Mutating a nanobody against small nuclear ribonucleoprotein G

The starting design is a 123-residue nanobody that sits on the beta strands of its target, small nuclear ribonucleoprotein G from Amniota.

Target: MSKAHPPELKKFMDKKLSLKLNGGRLVQGILRGFDPFMNLVIDECVEMATSGQQNNIGMVVIRGNSIIMLEALERV

Starting design: QVQLQESGGGLVQAGGSLRLSCTTSGRTDDLDFLSWFRQAPGEEREFVGAIVVFLDRTYYADSVKGRFTISRDNAKNTFYLQMNSLKTEDTAVYYCAAREGGGSLRAEGMQYWGQGTQVTVSS

Predicted complex (target, then binder):
């Protein structure tokens, strides 16, 4: 579950986030955009592979329905 | 499904302008990305720019930022690449591309591709 509601997301703009997604996937990146349904644009996105490897996957769109948890990694 | 068709390519002098069009067939409301790529001979396809549909917000490669603008006309199922201040380095085949759902803006993240339109910038 996400820790923030959509109106609170604008204080996280341009801040590094950690996201837990469906299927146990973990990503981190910089919030560059969002909508009221928690669809996100994440830049400099790094995904933790099952092997423990960190993969830079660049700019991505993450659909809100795939987000289990969202945390800021920086003070807002 | 979704089909894409580019138009508007041609020969233009350096410093000139050209507008490319990409017409979509099918459901544009399901697409998260509408993107432009380009490929010069012997090179890999290079990202040019994209609209992230749910934000109506554009993103550009550094090499074209400030010179190229992406827009769209939903009534015509068409999106555009306005290219200004063209340089000989902009010579390439330009492709439009699109994706349903979330994913990467990289070329390998795109699901649908047009056939390409040639842009040649002469000095």
């Amino acid at each position: 579950m996400s820790k923030a509601h959509p109106p609170e997301l604008k204080k996280f703009m341009d801040k590094k986030l950690s996201l837990k997604l469906n299927g146990g996937r973990l990503v981190q990146g910089i919030l560059r955009g969002f909508d009221p349904f928690m669809n996100l644009v994440i830049d400099e996105c790094v995904e933790m592979a099952t092997s423990g490897q960190q993969n830079n996957i660049g700019m991505v769109v993450i659909r809100g329905n795939s987000i289990i948890m969202l945390e800021a990694l920086e003070r807002v | 499904q979704v089909q894409l068709q580019e138009s508007g390519g041609g020969l233009v002098q350096a410093g000139g302008s050209l507008r490319l069009s990409c017409t979509t067939s099918g459901r544009t409301d399901d697409l998260d990305f509408l993107s432009w790529f380009r490929q010069a001979p012997g090179e890999e396809r290079e990202f040019v720019g994209a609209i992230v549909v749910f934000l109506d917000r554009t993103y550009y490669a550094d090499s074209v930022k400030g010179r190229f603008t992406i827009s769209r006309d939903n009534a015509k199922n068409t999106f555009y690449l306005q290219m200004n201040s063209l340089k000989t380095e902009d010579t390439a085949v330009y492709y439009c591309a699109a994706r349903e759902g979330g994913g990467s803006l990289r070329a390998e993240g795109m699901q649908y591709w047009g056939q390409g339109t040639q842009v040649t910038v002469s000095s």

Numbering is sequential along each chain, with no antibody scheme, and all mutations are in the binder. In CDR1, D32 forms a salt bridge with target R63. CDR2 lays V52, F54, L55 and Y59 over the surface around target V41, while in CDR3, G103 and L105 hydrogen-bond backbone to backbone with target V61 and M59. All structures and outcomes here are computed, and none has experimental backing.

1. L34V shortens a CDR1 residue with no steady target contact. My guess from the prediction is that L34V strengthens binding. The valine makes no steady contact either, but binder L105 now reaches target V60, suggesting an indirect effect on loop position. L34V is carried forward.

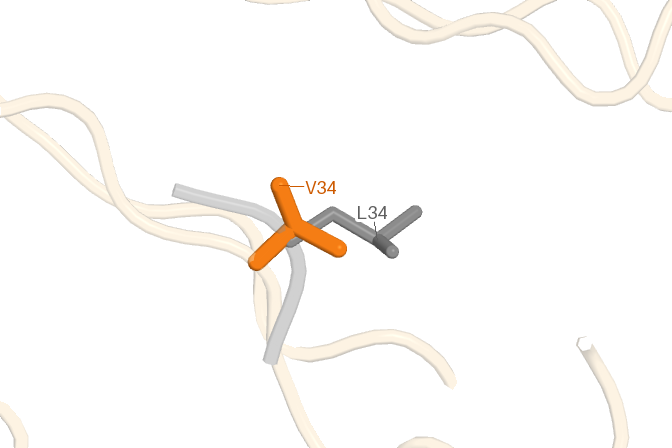
L34V, with the old side chain gray and the new one orange; target residues, blue in close-ups, are too distant to appear. The close-ups each come from a single predicted structure, whose polar contacts are dashed; a bond that most other predictions lack is treated as absent in the text.

2. L55K replaces a CDR2 leucine lying against target G33, F34 and D35. Note on L55K: predicted binding goes down sharply. No reliable binding position emerges. Despite the nearby target D35, this patch probably suits a nonpolar side chain better than a charge.

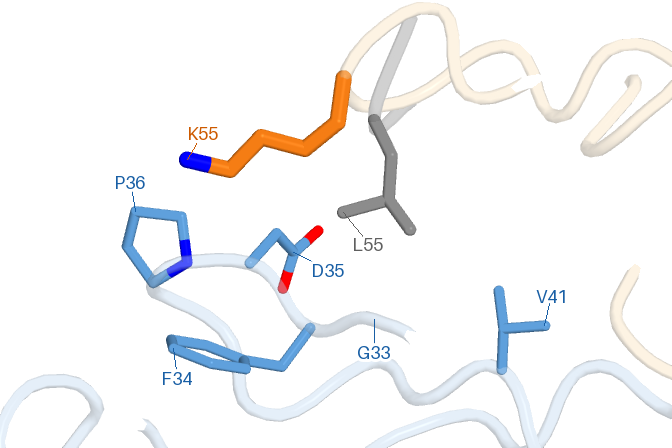
L55K beside target G33, F34, D35, P36 and V41.

3. T58A/L105F changes a CDR2 threonine without steady contacts and the CDR3 leucine resting on target M59 and V60. Following T58A/L105F, this binder is expected to bind more tightly. F105 keeps the backbone hydrogen bond and also reaches target V61. The ring plausibly covers more hydrophobic surface, though T58A may contribute. Both join the running best.

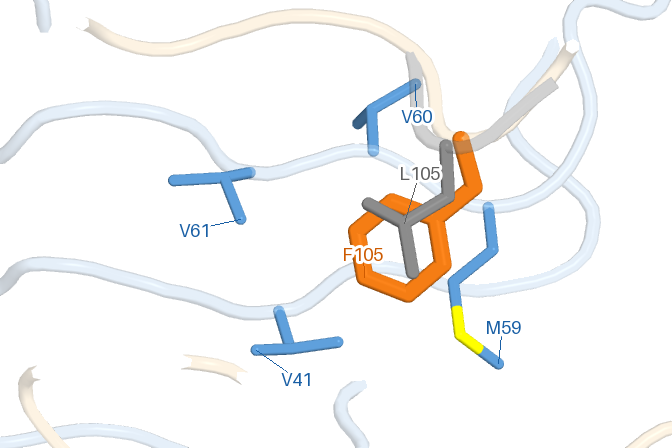
L105F beside target V41, M59, V60 and V61.

4. Y59D/F105Y alters two aromatics. Binder Y59 hydrogen-bonds to the target R32 backbone and touches R32, V41 and M59, while binder F105 spans target M59 to V61. In the model, this mutant seems to bind far less strongly than the running best. D59 has no steady contact, and Y105 only touches target M59, without the backbone bond. Either loss could be responsible.

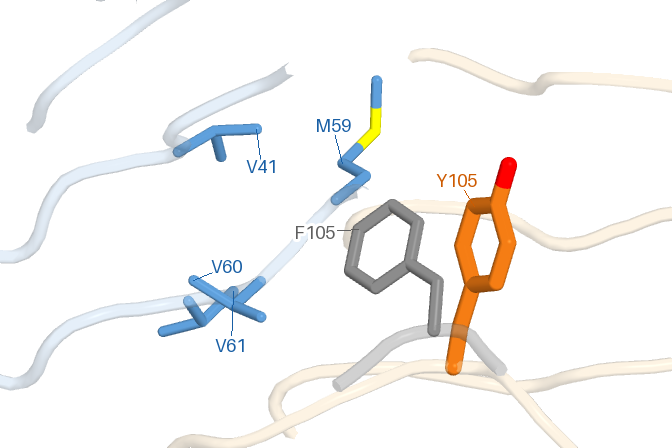
F105Y beside target V41, M59, V60 and V61.

5. D32G/G102N replaces the aspartate paired with target R63 and a CDR3 glycine that grazes target V61 and R63. Going by the model, my guess is that the pair weakens binding. N102 meets target I62 and R63 and hydrogen-bonds to S66 and the R63 backbone, but these gains apparently cannot replace the lost salt bridge.

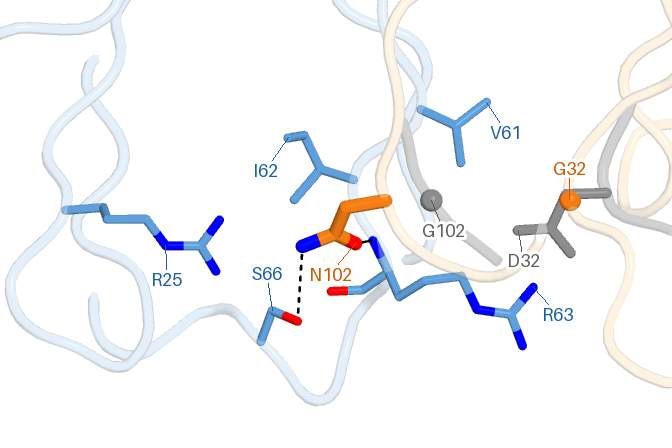
D32G/G102N near target V61, I62, R63 and S66.

6. L55D/S104F changes the leucine on target G33 to D35 and a CDR3 serine hydrogen-bonded to the target I57 backbone. Note on this pair: computed binding goes down. F104 trades that bond for packing against target I57 and V60, D55 only skims the surface, and binder R57 loses its bond to target R32. An acid near target D35 is probably unwelcome, though either mutation may be to blame.

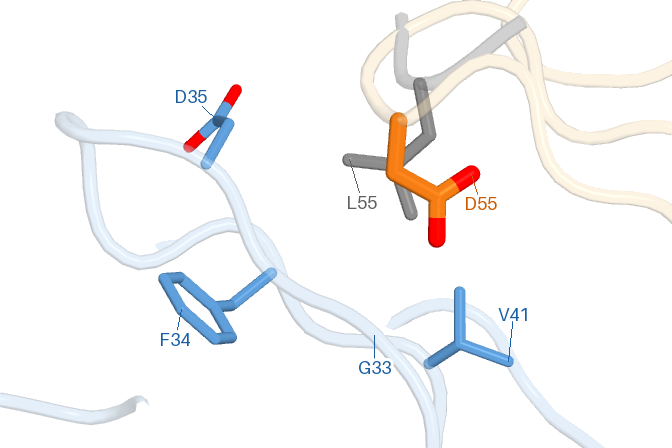
L55D beside target G33, F34, D35 and V41.

7. F54I/R106F replaces the CDR2 ring covering target D35, N39 and V61, and a CDR3 arginine that touches target I57 and bonds to the N56 backbone. Following these mutations, the binder is predicted to hold less tightly. I54 touches target N39 and R63, while F106 lies on target I57 and G58 without the hydrogen bond. Losing the ring's coverage or that bond could explain it.

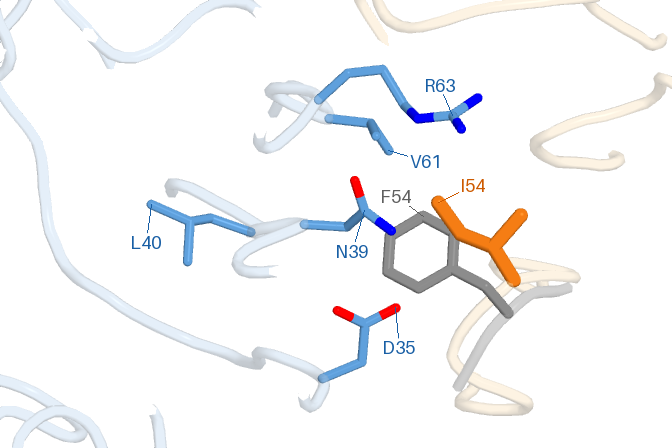
F54I beside target D35, N39, V61 and R63.

8. G103M adds a long side chain where CDR3 pairs with the target V61 backbone. It seems from the prediction that this mutant binds far less strongly than the running best. The model cannot place it with confidence, perhaps because a bulky side chain keeps the two backbones apart.

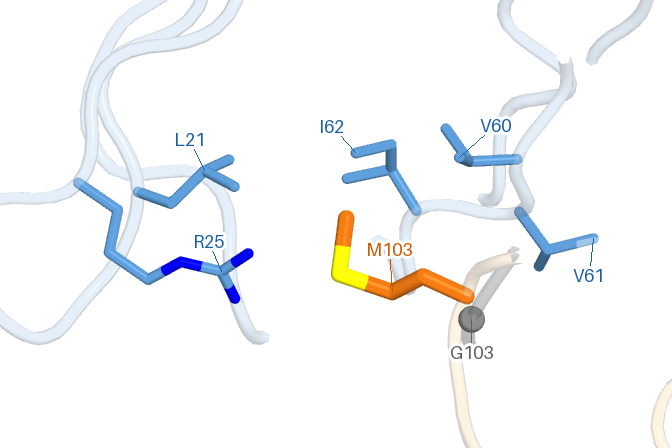
G103M near target L21, R25, V60, V61 and I62.

9. D32E/F54H lengthens the acid paired with target R63 and swaps the ring on target D35, N39 and V61. My guess, given the prediction, is that this weakens binding. E32 keeps the salt bridge and touches target V61, whereas H54 merely brushes target D35 and R63. The smaller, more polar ring is the likelier cause, though it is not tested alone.

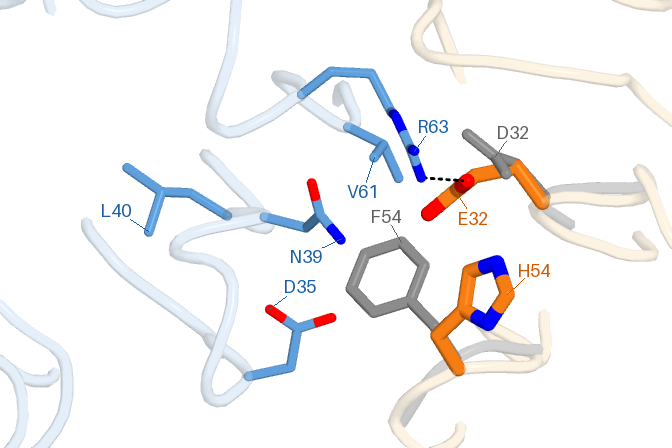
D32E/F54H beside target D35, N39, V61 and R63.

10. G102S/G103L replaces both the glycine grazing target V61 and R63 and the one bonded to the V61 backbone. Note on G102S/G103L: modelled binding drops steeply. No convincing complex forms, which may again reflect crowding where the loop runs close to the target.

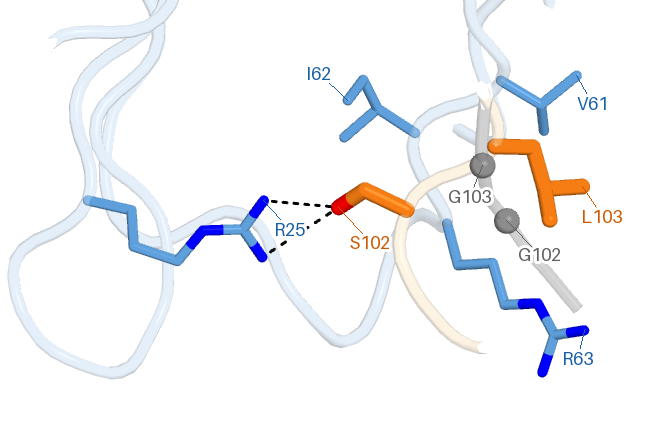
G102S/G103L near target R25, V61, I62 and R63.

11. F54E puts an acid in place of the ring on target D35, N39 and V61. Following F54E, the binder is expected to bind far less tightly. E54 hydrogen-bonds to target N39 and forms a salt bridge with R63, but sits near the negative D35. Binder V52 and F105 also lose target V41 and V60, respectively. Repulsion and lost packing probably outweigh the new bonds.

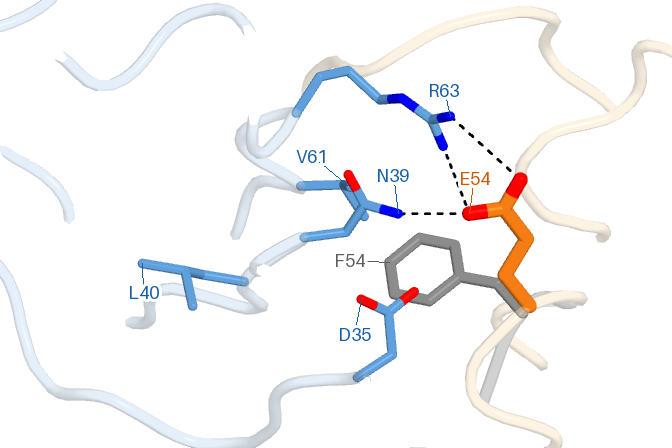
F54E beside target D35, N39, V61 and R63.

12. F54S/G102I removes that same ring and enlarges the glycine lightly touching target V61 and R63. This mutant seems, as modelled, to bind much less strongly than the running best. With no dependable structure to inspect, lost packing and a crowded CDR3 both remain possible causes.

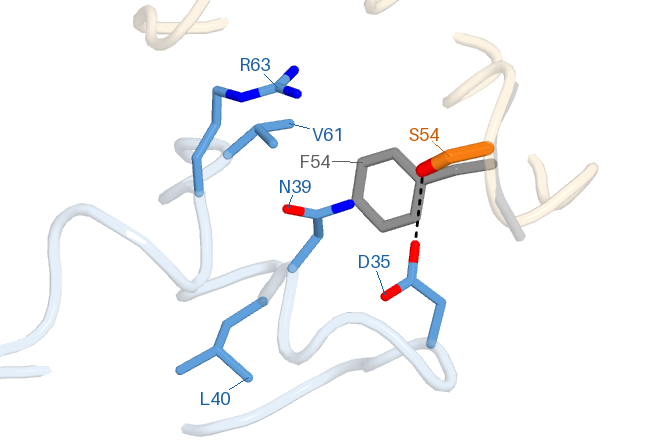
F54S beside target D35, N39, V61 and R63.

13. G103L changes only the glycine paired with target V61. My guess from the model is that it greatly weakens binding. The binder again finds no settled position, so this leucine is enough to do the damage without G102S, probably through its bulk.

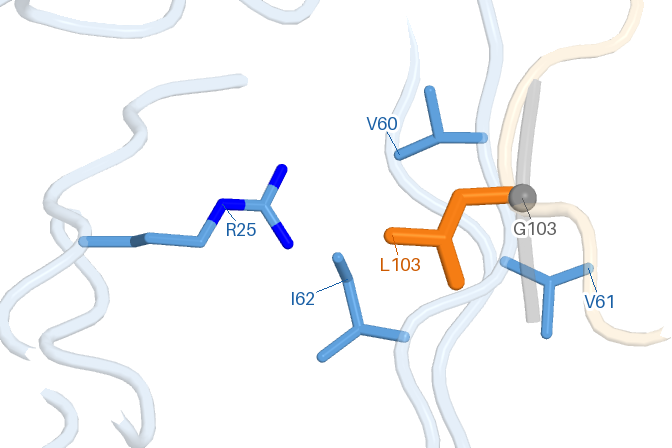
G103L near target R25, V60, V61 and I62.

14. L55F/R57Q changes the leucine on target G33 to D35 and the CDR2 arginine bonded to the target R32 backbone. Note on this pair: predicted binding falls. F55 adds target V41, but Q57 makes no steady contact, and binder V52, F54 and F105 each lose some packing. The larger ring may displace its neighbors, or the missing hydrogen bond may matter.

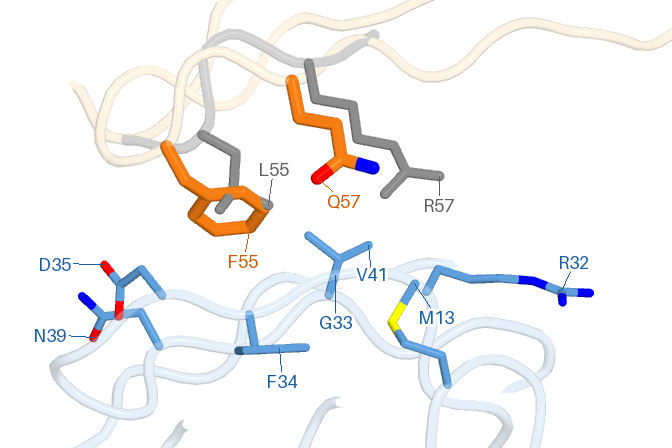
L55F/R57Q beside target R32, G33, F34, D35 and V41.

15. V34L/F105L restores two starting leucines, one without steady target contact and one replacing the ring across target M59 to V61. Following this reversal, the binder is predicted to bind less tightly. L105 keeps its backbone bond but touches only target M59. As T58A is still present, it evidently does not supply the earlier gains by itself.

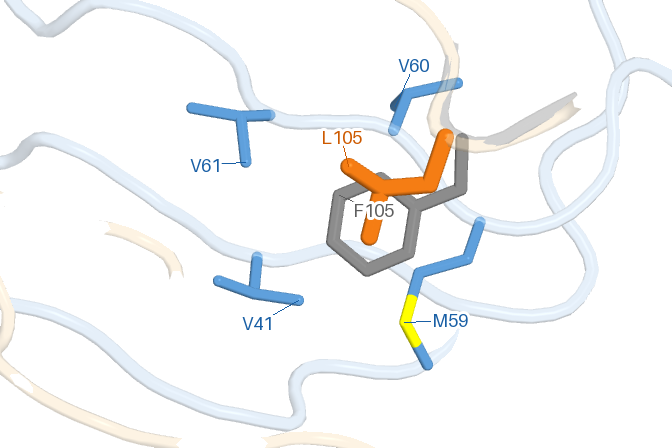
F105L beside target V41, M59, V60 and V61.

16. G109A/M110I changes two CDR3 residues with no steady target contact. It seems from the prediction that this mutant binds more strongly than the running best. Neither new residue engages the target; binder D32 gains target V61, and binder F105 loses target V60. These contacts do not explain the result, though a steadier loop might. Both mutations are kept.

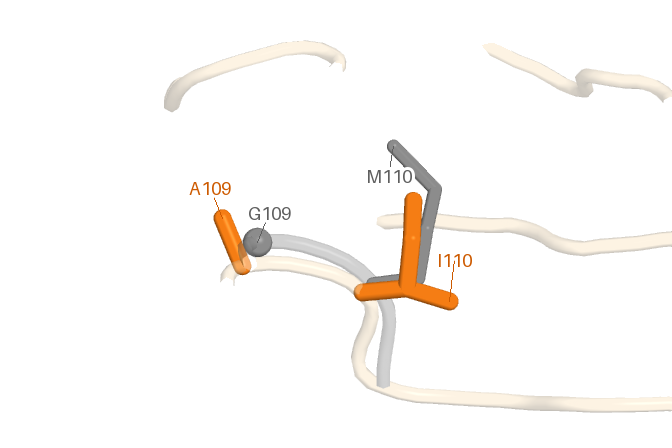
G109A/M110I, with no target residue near enough to draw.

17. L55I/G103D alters the leucine on target G33 to D35 and the glycine paired with target V61. My guess, based on the model, is that this weakens binding. Both new residues keep those contacts, but binder S104 loses its bond to the target I57 backbone. Aspartate can apparently fit at 103, perhaps by shifting the loop, though L55I may share the cost.

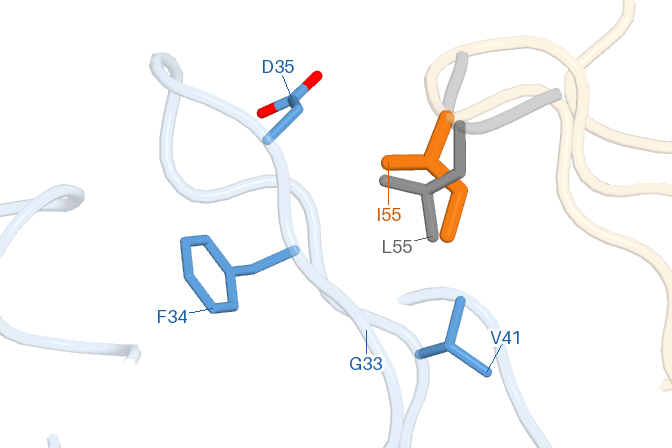
L55I beside target G33, F34, D35 and V41.

The overall best is mutant 16, carrying L34V/T58A/L105F/G109A/M110I. Its predicted binding is far better than that of the starting design, with moderate confidence in the modelled interface.

Final design: QVQLQESGGGLVQAGGSLRLSCTTSGRTDDLDFVSWFRQAPGEEREFVGAIVVFLDRAYYADSVKGRFTISRDNAKNTFYLQMNSLKTEDTAVYYCAAREGGGSFRAEAIQYWGQGTQVTVSS

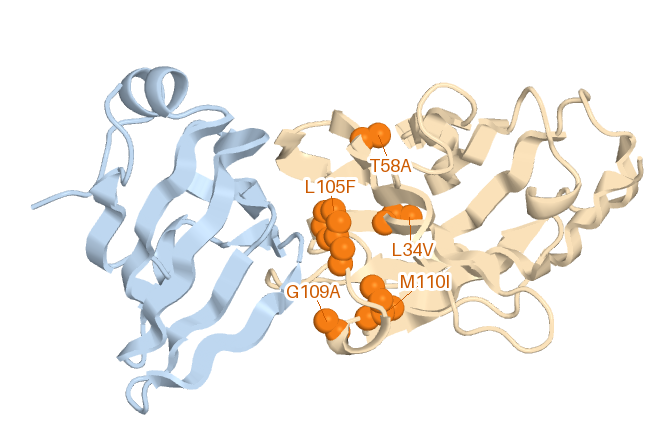
The final complex, with the target pale blue, the binder pale orange and side chains changed from the start as orange spheres.

For this target, the predictions favor a CDR3 that pairs its backbone with target M59 and V61, using glycine at binder position 103 and phenylalanine at 105. In CDR2 they favor nonpolar and aromatic cover: F54 over target D35, N39 and V61, L55 over G33 to D35, and Y59 over V41 and M59. They also favor keeping an acid at binder 32 opposite target R63, and the hydrogen bond from binder S104 to target I57, although the evidence for positions 32, 59, 104 and 105 comes only from paired mutations. Small changes away from the contact surface, such as L34V and G109A/M110I, can help too. They disfavor bulky hydrophobic side chains at binder 103, charges at 54 or 55, and trading the F54 ring for polar contacts.